# Antibody variants against a Bacillales glutaredoxin domain-containing protein

The target was a glutaredoxin domain-containing protein from Bacillales: MEIIVYSTKHCIYCKKQKQFLLGKGMAFEERDIHENEEFFQEFKELGGYGTPFTIIKENGNIVSKILGFNQKKLEDELTK

The starting antibody Fv had a heavy chain (HC) and a light chain (LC), each numbered sequentially: VH: EVTLKESGPALVKPTQTLTLTCTFSGFSLATSFVLAGWIRQPPGKALEWLANIYMIDVKVYNPSLKNRLTISKDTSKNQVVLTMTNMDPVDTATYYCARIDNDSFDVWGQGTMVTVSS VL: DIQMTQSPSSLSASVGDRVTITCLASEDIEEQLAWYQQKPGKAPKLLIYAADELESGVPSRFSGSGSGTDYTLTISSLQPEDFATYYCQQVLDFPWTFGGGTKVEIK

Here is the predicted structure of the unmutated complex.
Amino acid sequence: MEIIVYSTKHCIYCKKQKQFLLGKGMAFEERDIHENEEFFQEFKELGGYGTPFTIIKENGNIVSKILGFNQKKLEDELTK
Amino acid sequence: EVTLKESGPALVKPTQTLTLTCTFSGFSLATSFVLAGWIRQPPGKALEWLANIYMIDVKVYNPSLKNRLTISKDTSKNQVVLTMTNMDPVDTATYYCARIDNDSFDVWGQGTMVTVSS
Amino acid sequence: DIQMTQSPSSLSASVGDRVTITCLASEDIEEQLAWYQQKPGKAPKLLIYAADELESGVPSRFSGSGSGTDYTLTISSLQPEDFATYYCQQVLDFPWTFGGGTKVEIK
């Protein structure tokens, strides 16, 4: 399971999601869309329009896209 | 300092289309990740969310308004525009535009009162 | 849709009182709630976001708390300028919805 989070520095829900994932012992990659134009283009192409925007991959394939900090959706994906 | 100002007609007849403009000052819509929404308030009543517009031109509408709403962004004029079709006297309200930051409306325009009457 | 129920609908209190306003969500909103103050004839003003984060420039007598479905705005020592109507708003799911408001009157 690979978790990628598109985020910005001043995003309160990005901070809360980071704390939530760390509290679950989950590894994830943060991609700051304000600091990196390539990440912003990826974010847009994936259909992102707000942060946090979370992509979950299994075996290189996207299996979930989660907009916003939604604990229930994250927990559901983490228990699969 | 960031400020927002609504403009549009104060009086609209039933069945007409309302067009409201929100003009941003203190930053550029073309070069920022600014998000915006519209909220209305009938006289003496609670606030009602209408629509949001996000970066990359994604738009979300209150479904209770049955696709009567259109929100758009005009970056050349530094404006966000709301259009509402088939106006009815029950739509009489003060209409606010607001900036979205951290999923909350952190800066509001002063509001513009729209009366729908024959 | 997530319904937000505020209580009380109105209250009267004296300068210096502790005032508590409650907002109840129809389902768990995961602390994704804002509080606004609106004075007569004026636009709303953001006080609290993310349930408990104080907006810049808002006096420290305002605080937010709660989790799950139950949320509270507290004014620790009511001031004359706090005469206003207060609204909560959930932002977990669309449509974003406001509470019905709580009118605070100074005795």

All structures and effects on binding described here were computed, not measured.

## 1. HC Tyr54 and LC Val91

The first variant put tryptophan in place of HC Tyr54 and alanine in place of LC Val91. The modelled interaction became far weaker, and the starting design remained the parent sequence, the one on which further mutations were made.

HC Tyr54 had rested against target Tyr49, while LC Val91 had grazed target Tyr13. The variant could not be placed reliably on the target, so its contacts were unknown. The larger ring may have fitted poorly beside Tyr49, but either mutation could have been responsible.

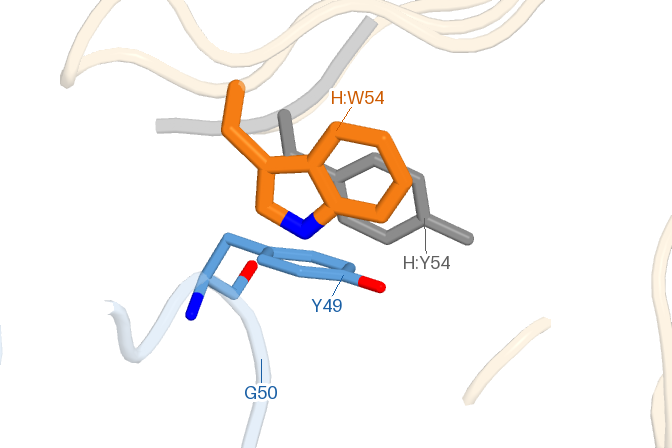
Tryptophan (orange) in place of HC Tyr54 (gray), with target Tyr49 and Gly50 (blue). These views use one predicted model apiece and draw its polar contacts as dashes; a bond that most other predictions lack is treated as absent in the text.

## 2. HC Val60

Isoleucine in place of HC Val60 strengthened the modelled interaction and entered the parent sequence. Valine had made no consistent contact, whereas isoleucine, longer by one carbon, just reached Tyr49 in a target loop. A little more nonpolar cover for that ring may have helped, although the contact was marginal.

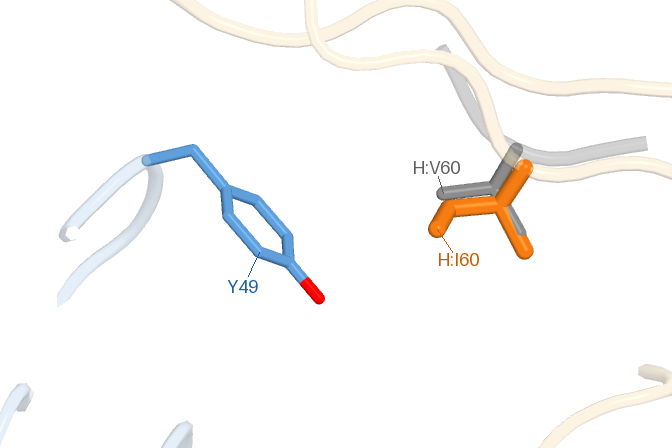
Isoleucine in place of HC Val60, with target Tyr49.

## 3. LC Asp52

With glutamate in place of LC Asp52, predicted binding was essentially unchanged, and aspartate stayed. The shorter acid had only brushed target Lys16, while glutamate formed a salt bridge with it. Surface ion pairs often gain little over contact with water, which could explain the lack of benefit.

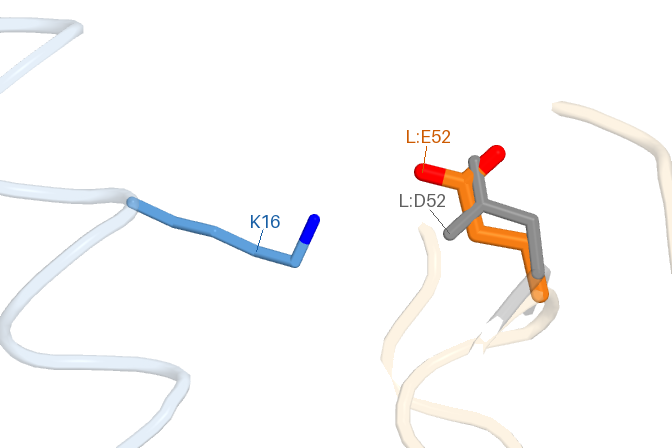
Glutamate in place of LC Asp52, with target Lys16.

## 4. HC Asn102 and LC Glu30

This variant combined phenylalanine in place of HC Asn102 with leucine in place of LC Glu30. Its modelled interaction was much weaker, and neither mutation was kept.

In the parent, HC Asn102 had hydrogen-bonded to the backbone of target His10 and Ile12, and LC Glu30 to that of target Gln71 and Lys72. No dependable binding arrangement emerged for the variant. Neither new side chain could form such bonds, a plausible cause of the loss, though their separate effects were unresolved.

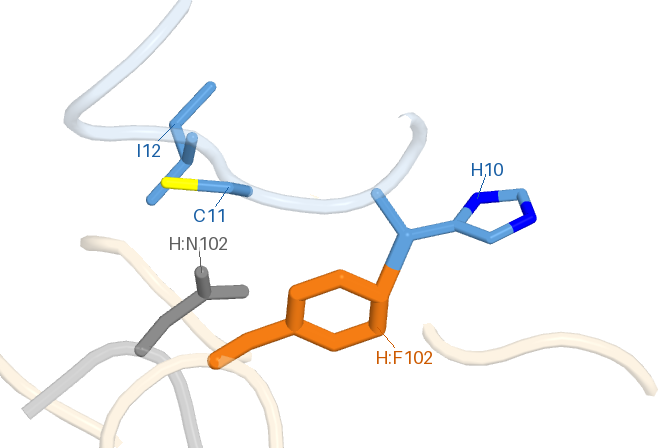
Phenylalanine in place of HC Asn102, with target His10, Cys11 and Ile12.

## 5. HC Leu35

Proline in place of HC Leu35 made the modelled interaction stronger and was carried forward. Leucine had lightly touched target Tyr49, and proline made no lasting contact, so the contacts did not explain the gain. Proline's restricted backbone may have steadied the first HC binding loop, CDR-H1, in a useful shape.

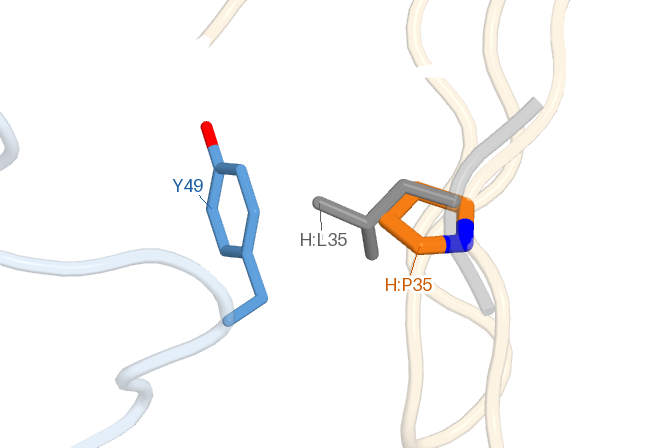
Proline in place of HC Leu35, with target Tyr49.

## 6. LC Glu53

Histidine in place of LC Glu53, in CDR-L2, sharply weakened the modelled interaction, so the parent sequence stood. Both side chains lay against target Ile12. A flexible acid had become a mostly neutral ring, but the contacts gave no clear reason for so large an effect.

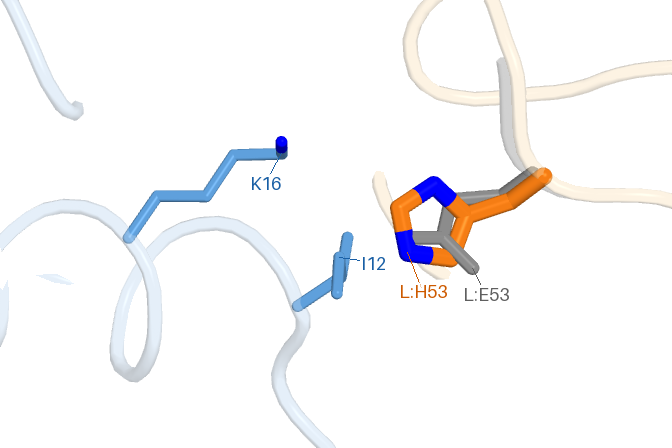
Histidine in place of LC Glu53, with target Ile12 and Lys16.

## 7. HC Val58

When isoleucine was put in place of HC Val58, predicted binding weakened, and valine was retained. Either residue packed against target Tyr49. The same substitution had helped at HC position 60, where valine fell short of the target. Here valine already reached it, and the extra carbon may have crowded the fit.

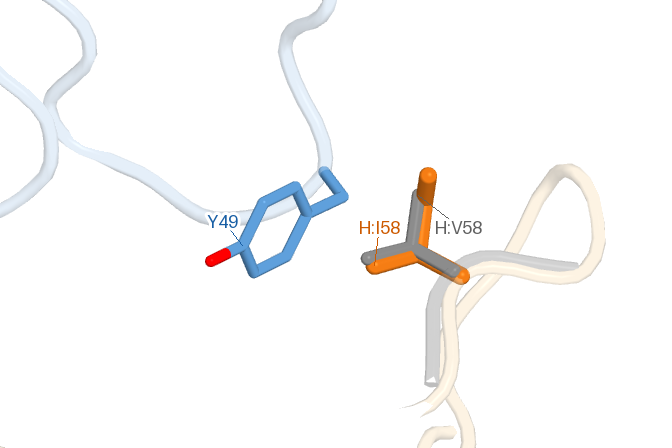
Isoleucine in place of HC Val58, with target Tyr49.

## 8. HC Thr31 and HC Ile56

Serine in place of HC Thr31 came together with phenylalanine in place of HC Ile56. The modelled interaction grew stronger, and both mutations joined the parent sequence.

HC position 31 had no stable contact before or after. In CDR-H2, Ile56 had leaned on target Lys44, whereas phenylalanine spread across Phe40, Phe43 and Lys44 on a target helix and Gly48 in the following loop. Elsewhere, HC Met55 lost contact with target Phe40, and LC Asp52 gained a salt bridge to target Lys16. A broad ring meeting an aromatic patch was the likeliest explanation, but neither mutation was tested alone.

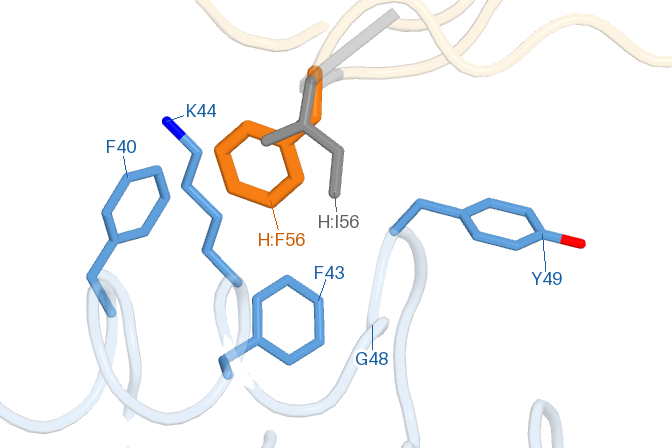
Phenylalanine in place of HC Ile56, with target Phe40, Phe43, Lys44, Gly48 and Tyr49.

## 9. LC Glu53

Tyrosine in place of LC Glu53 left the modelled interaction about level and was not adopted. In this parent, glutamate both touched target Ile12 and formed a salt bridge with target Lys16. Tyrosine packed against both residues, while the bridges from LC positions 52 and 53 disappeared. The added packing may have offset their loss. Negative charge thus seemed dispensable here, and its removal alone was an unlikely explanation for the histidine result.

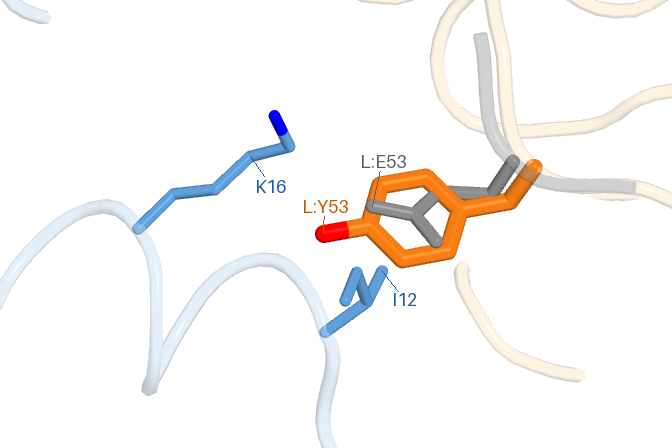
Tyrosine in place of LC Glu53, with target Ile12 and Lys16.

## 10. HC Asp101

Threonine in place of HC Asp101, in CDR-H3, made little difference to predicted binding, and the parent was kept. Aspartate had only skimmed target His10, and threonine made no regular contact, so there was apparently little to lose. The bridge between LC Asp52 and target Lys16 also vanished without evident cost.

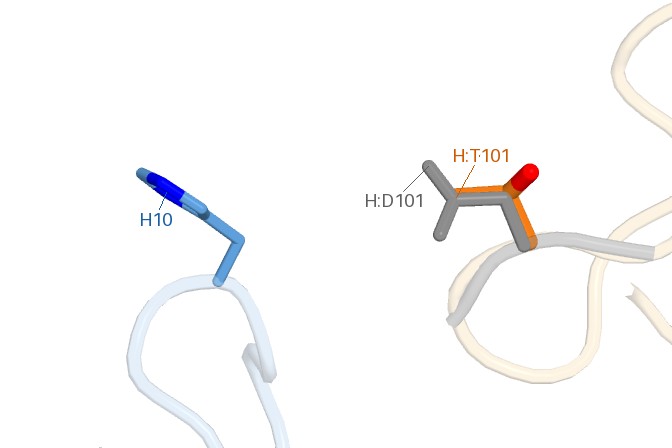
Threonine in place of HC Asp101, with target His10.

## 11. HC Phe56 and LC Phe94

The next variant carried tyrosine in place of HC Phe56 and leucine in place of LC Phe94. It gave a weaker modelled interaction and was set aside.

Tyrosine still met target Phe40 and Lys44, but exchanged Phe43 and Gly48 for Tyr49. Its hydroxyl may have displaced the ring from a snug nonpolar seat. LC position 94 had no persistent target contact with either side chain, although an indirect effect there remained possible.

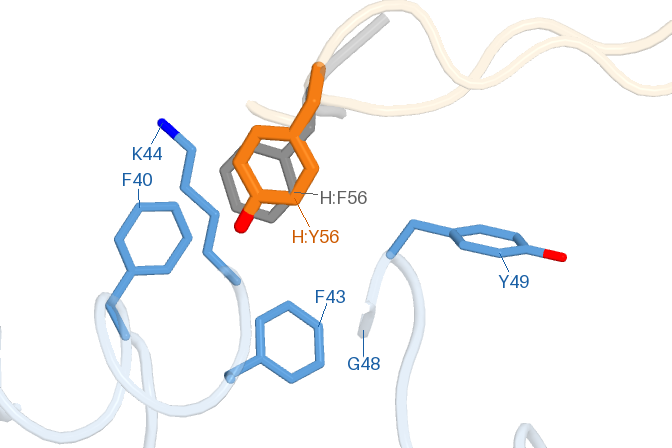
Tyrosine in place of HC Phe56, with target Phe40, Phe43, Lys44, Gly48 and Tyr49.

## 12. HC Asp101 and HC Asn102

With methionine in place of HC Asp101 and histidine in place of HC Asn102, the modelled interaction weakened, and both were dropped.

Methionine, like aspartate, scarcely reached target His10. Histidine preserved asparagine's packing and backbone hydrogen bond at target Ile12, added packing against His10 and Cys11, and hydrogen-bonded to His10. The LC Asp52 salt bridge was lost, but that had been tolerated before. The richer contacts did not explain the decline, which may have reflected strain from fitting larger residues into CDR-H3.

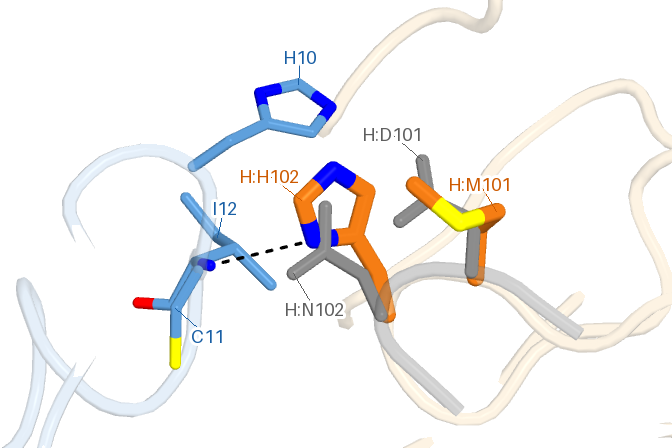
Histidine in place of HC Asn102 and methionine in place of HC Asp101, with target His10, Cys11 and Ile12.

## 13. HC Phe56 and LC Glu30

Serine in place of HC Phe56 was paired with methionine in place of LC Glu30. Predicted binding became far weaker, leaving the parent sequence as it was.

Serine touched target Lys44 and hydrogen-bonded to the Gly48 backbone, but gave up Phe40 and Phe43. Methionine lay against target Asn70 and Lys72 without glutamate's bonds to the backbone of Gln71 and Lys72. The antibody also shifted, HC Met55 lost target Phe43 and Tyr49, and the LC Asp52 bridge broke. Two separate anchors had probably been loosened at once, though their shares of the loss were unknown.

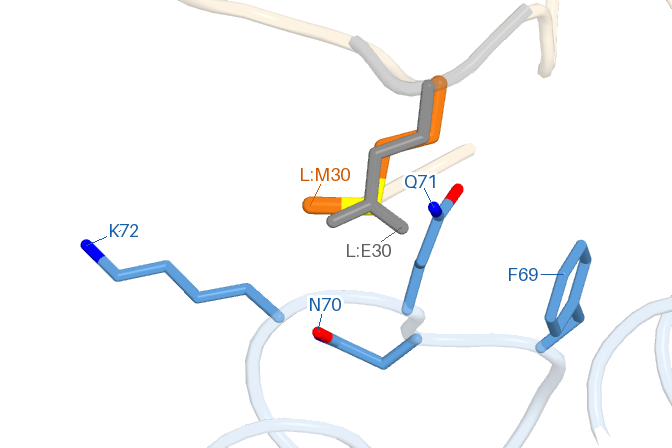
Methionine in place of LC Glu30, with target Phe69, Asn70, Gln71 and Lys72.

## 14. HC Phe33

Aspartate in place of HC Phe33 had no appreciable effect on the modelled interaction and was not taken up. The CDR-H1 ring had rested on target Phe40, while aspartate made no sustained contact. That packing appeared expendable, perhaps because HC Phe56 also covered Phe40.

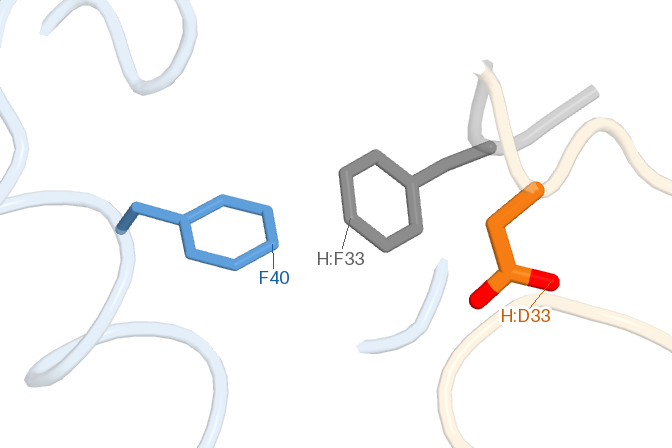
Aspartate in place of HC Phe33, with target Phe40.

## 15. LC Glu31 and LC Leu92

This variant had glycine in place of LC Glu31 and phenylalanine in place of LC Leu92. The modelled interaction held roughly steady, and the parent was retained.

Glycine lost glutamate's hydrogen bond to target Gln71 and only grazed Tyr13. In CDR-L3, leucine had brushed target Phe69 and Asn70, whereas phenylalanine packed against Asn70. Either both effects were small or they cancelled.

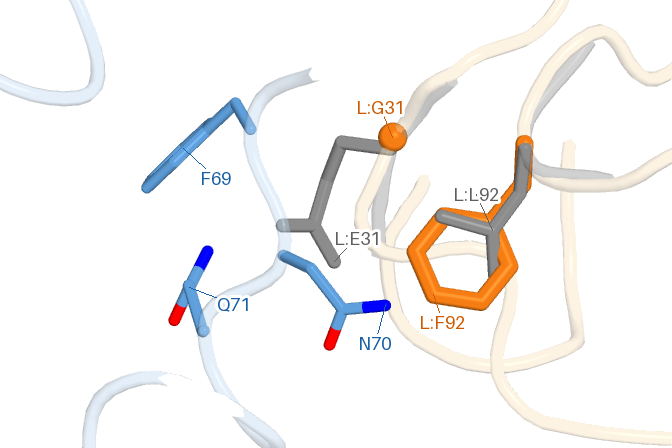
Phenylalanine in place of LC Leu92 and glycine in place of LC Glu31, with target Phe69, Asn70 and Gln71.

## 16. HC Phe33 and LC Ala50

Isoleucine in place of HC Phe33, together with tyrosine in place of LC Ala50, greatly weakened the modelled interaction. Neither was carried forward.

Isoleucine maintained the contact with target Phe40. The small alanine had sat against Ile12 and Tyr13 on a target helix, but tyrosine met Tyr13 and Lys16 instead, and the LC Asp52 bridge was lost. Since HC position 33 had tolerated aspartate, crowding at LC position 50 was the more likely cause, though it was not isolated.

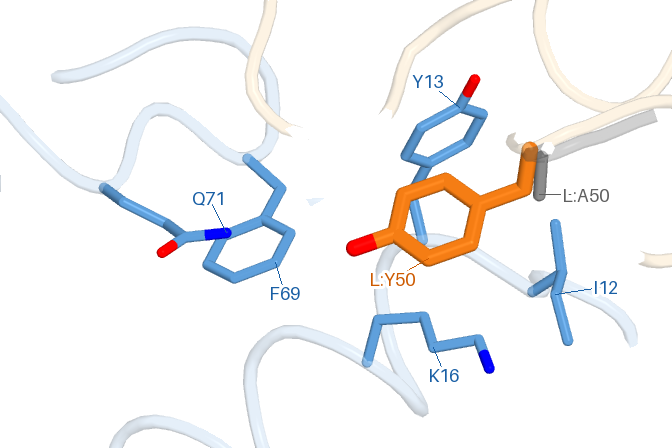
Tyrosine in place of LC Ala50, with target Ile12, Tyr13, Lys16, Phe69 and Gln71.

## 17. HC Asn102

Tyrosine in place of HC Asn102 produced a far weaker modelled interaction, and asparagine stayed. The ring packed against target His10, Cys11 and Ile12, but the backbone hydrogen bond moved from Ile12 to His10. LC Asp52 and LC Glu53 both lost their bridges to target Lys16. Every variant with a ring at this position had fared worse, suggesting that the site suited a compact polar side chain.

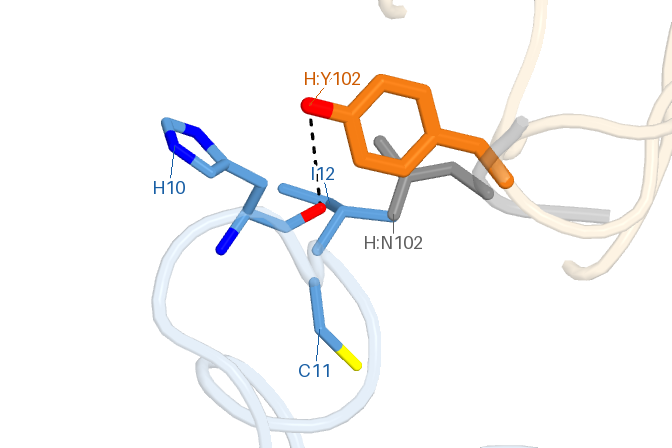
Tyrosine in place of HC Asn102, with target His10, Cys11 and Ile12.

## The final design and what the predictions favored

The best design was variant 8, with a modelled interaction far stronger than the start's and a confidently predicted interface. Its mutations all lay in the HC: serine in place of Thr31, proline in place of Leu35, phenylalanine in place of Ile56 and isoleucine in place of Val60.

Its sequence was: VH: EVTLKESGPALVKPTQTLTLTCTFSGFSLASSFVPAGWIRQPPGKALEWLANIYMFDVKIYNPSLKNRLTISKDTSKNQVVLTMTNMDPVDTATYYCARIDNDSFDVWGQGTMVTVSS VL: DIQMTQSPSSLSASVGDRVTITCLASEDIEEQLAWYQQKPGKAPKLLIYAADELESGVPSRFSGSGSGTDYTLTISSLQPEDFATYYCQQVLDFPWTFGGGTKVEIK

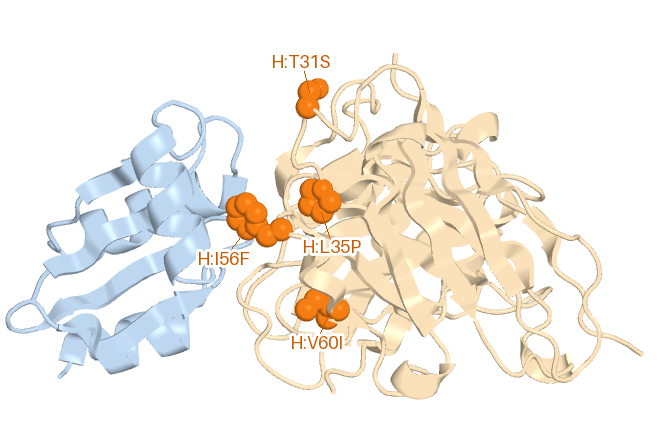
The final complex, with the target in pale blue, the binder in pale orange and side chains that differ from the start as orange spheres.

Against target Phe40, Phe43 and Tyr49, the predictions favored a largely nonpolar CDR-H2 surface made of HC Tyr54, Met55, Phe56 and Val58. They also preferred isoleucine at its edge, at HC position 60, and proline at HC position 35.

Around target Ile12 and Tyr13, they favored compact residues: HC Asn102 for its hydrogen bond to the target backbone and probably LC Ala50 for close packing. HC Asp103, LC Gln32 and LC Tyr49 also lined this patch but were never varied. LC Glu30 bonded to the backbone of target Gln71 and Lys72, where a hydrogen-bond acceptor seemed preferable, though the evidence came only from paired mutations. LC position 53 accepted glutamate or tyrosine, while the LC Asp52 salt bridge and the HC Phe33 ring mattered little.

The predictions argued directly against tyrosine at HC position 102, histidine at LC position 53 and isoleucine at HC position 58. Paired mutations also cautioned against other rings at HC position 102, added bulk at HC position 54 or LC position 50, a more polar residue at HC position 56 and a nonpolar one at LC position 30.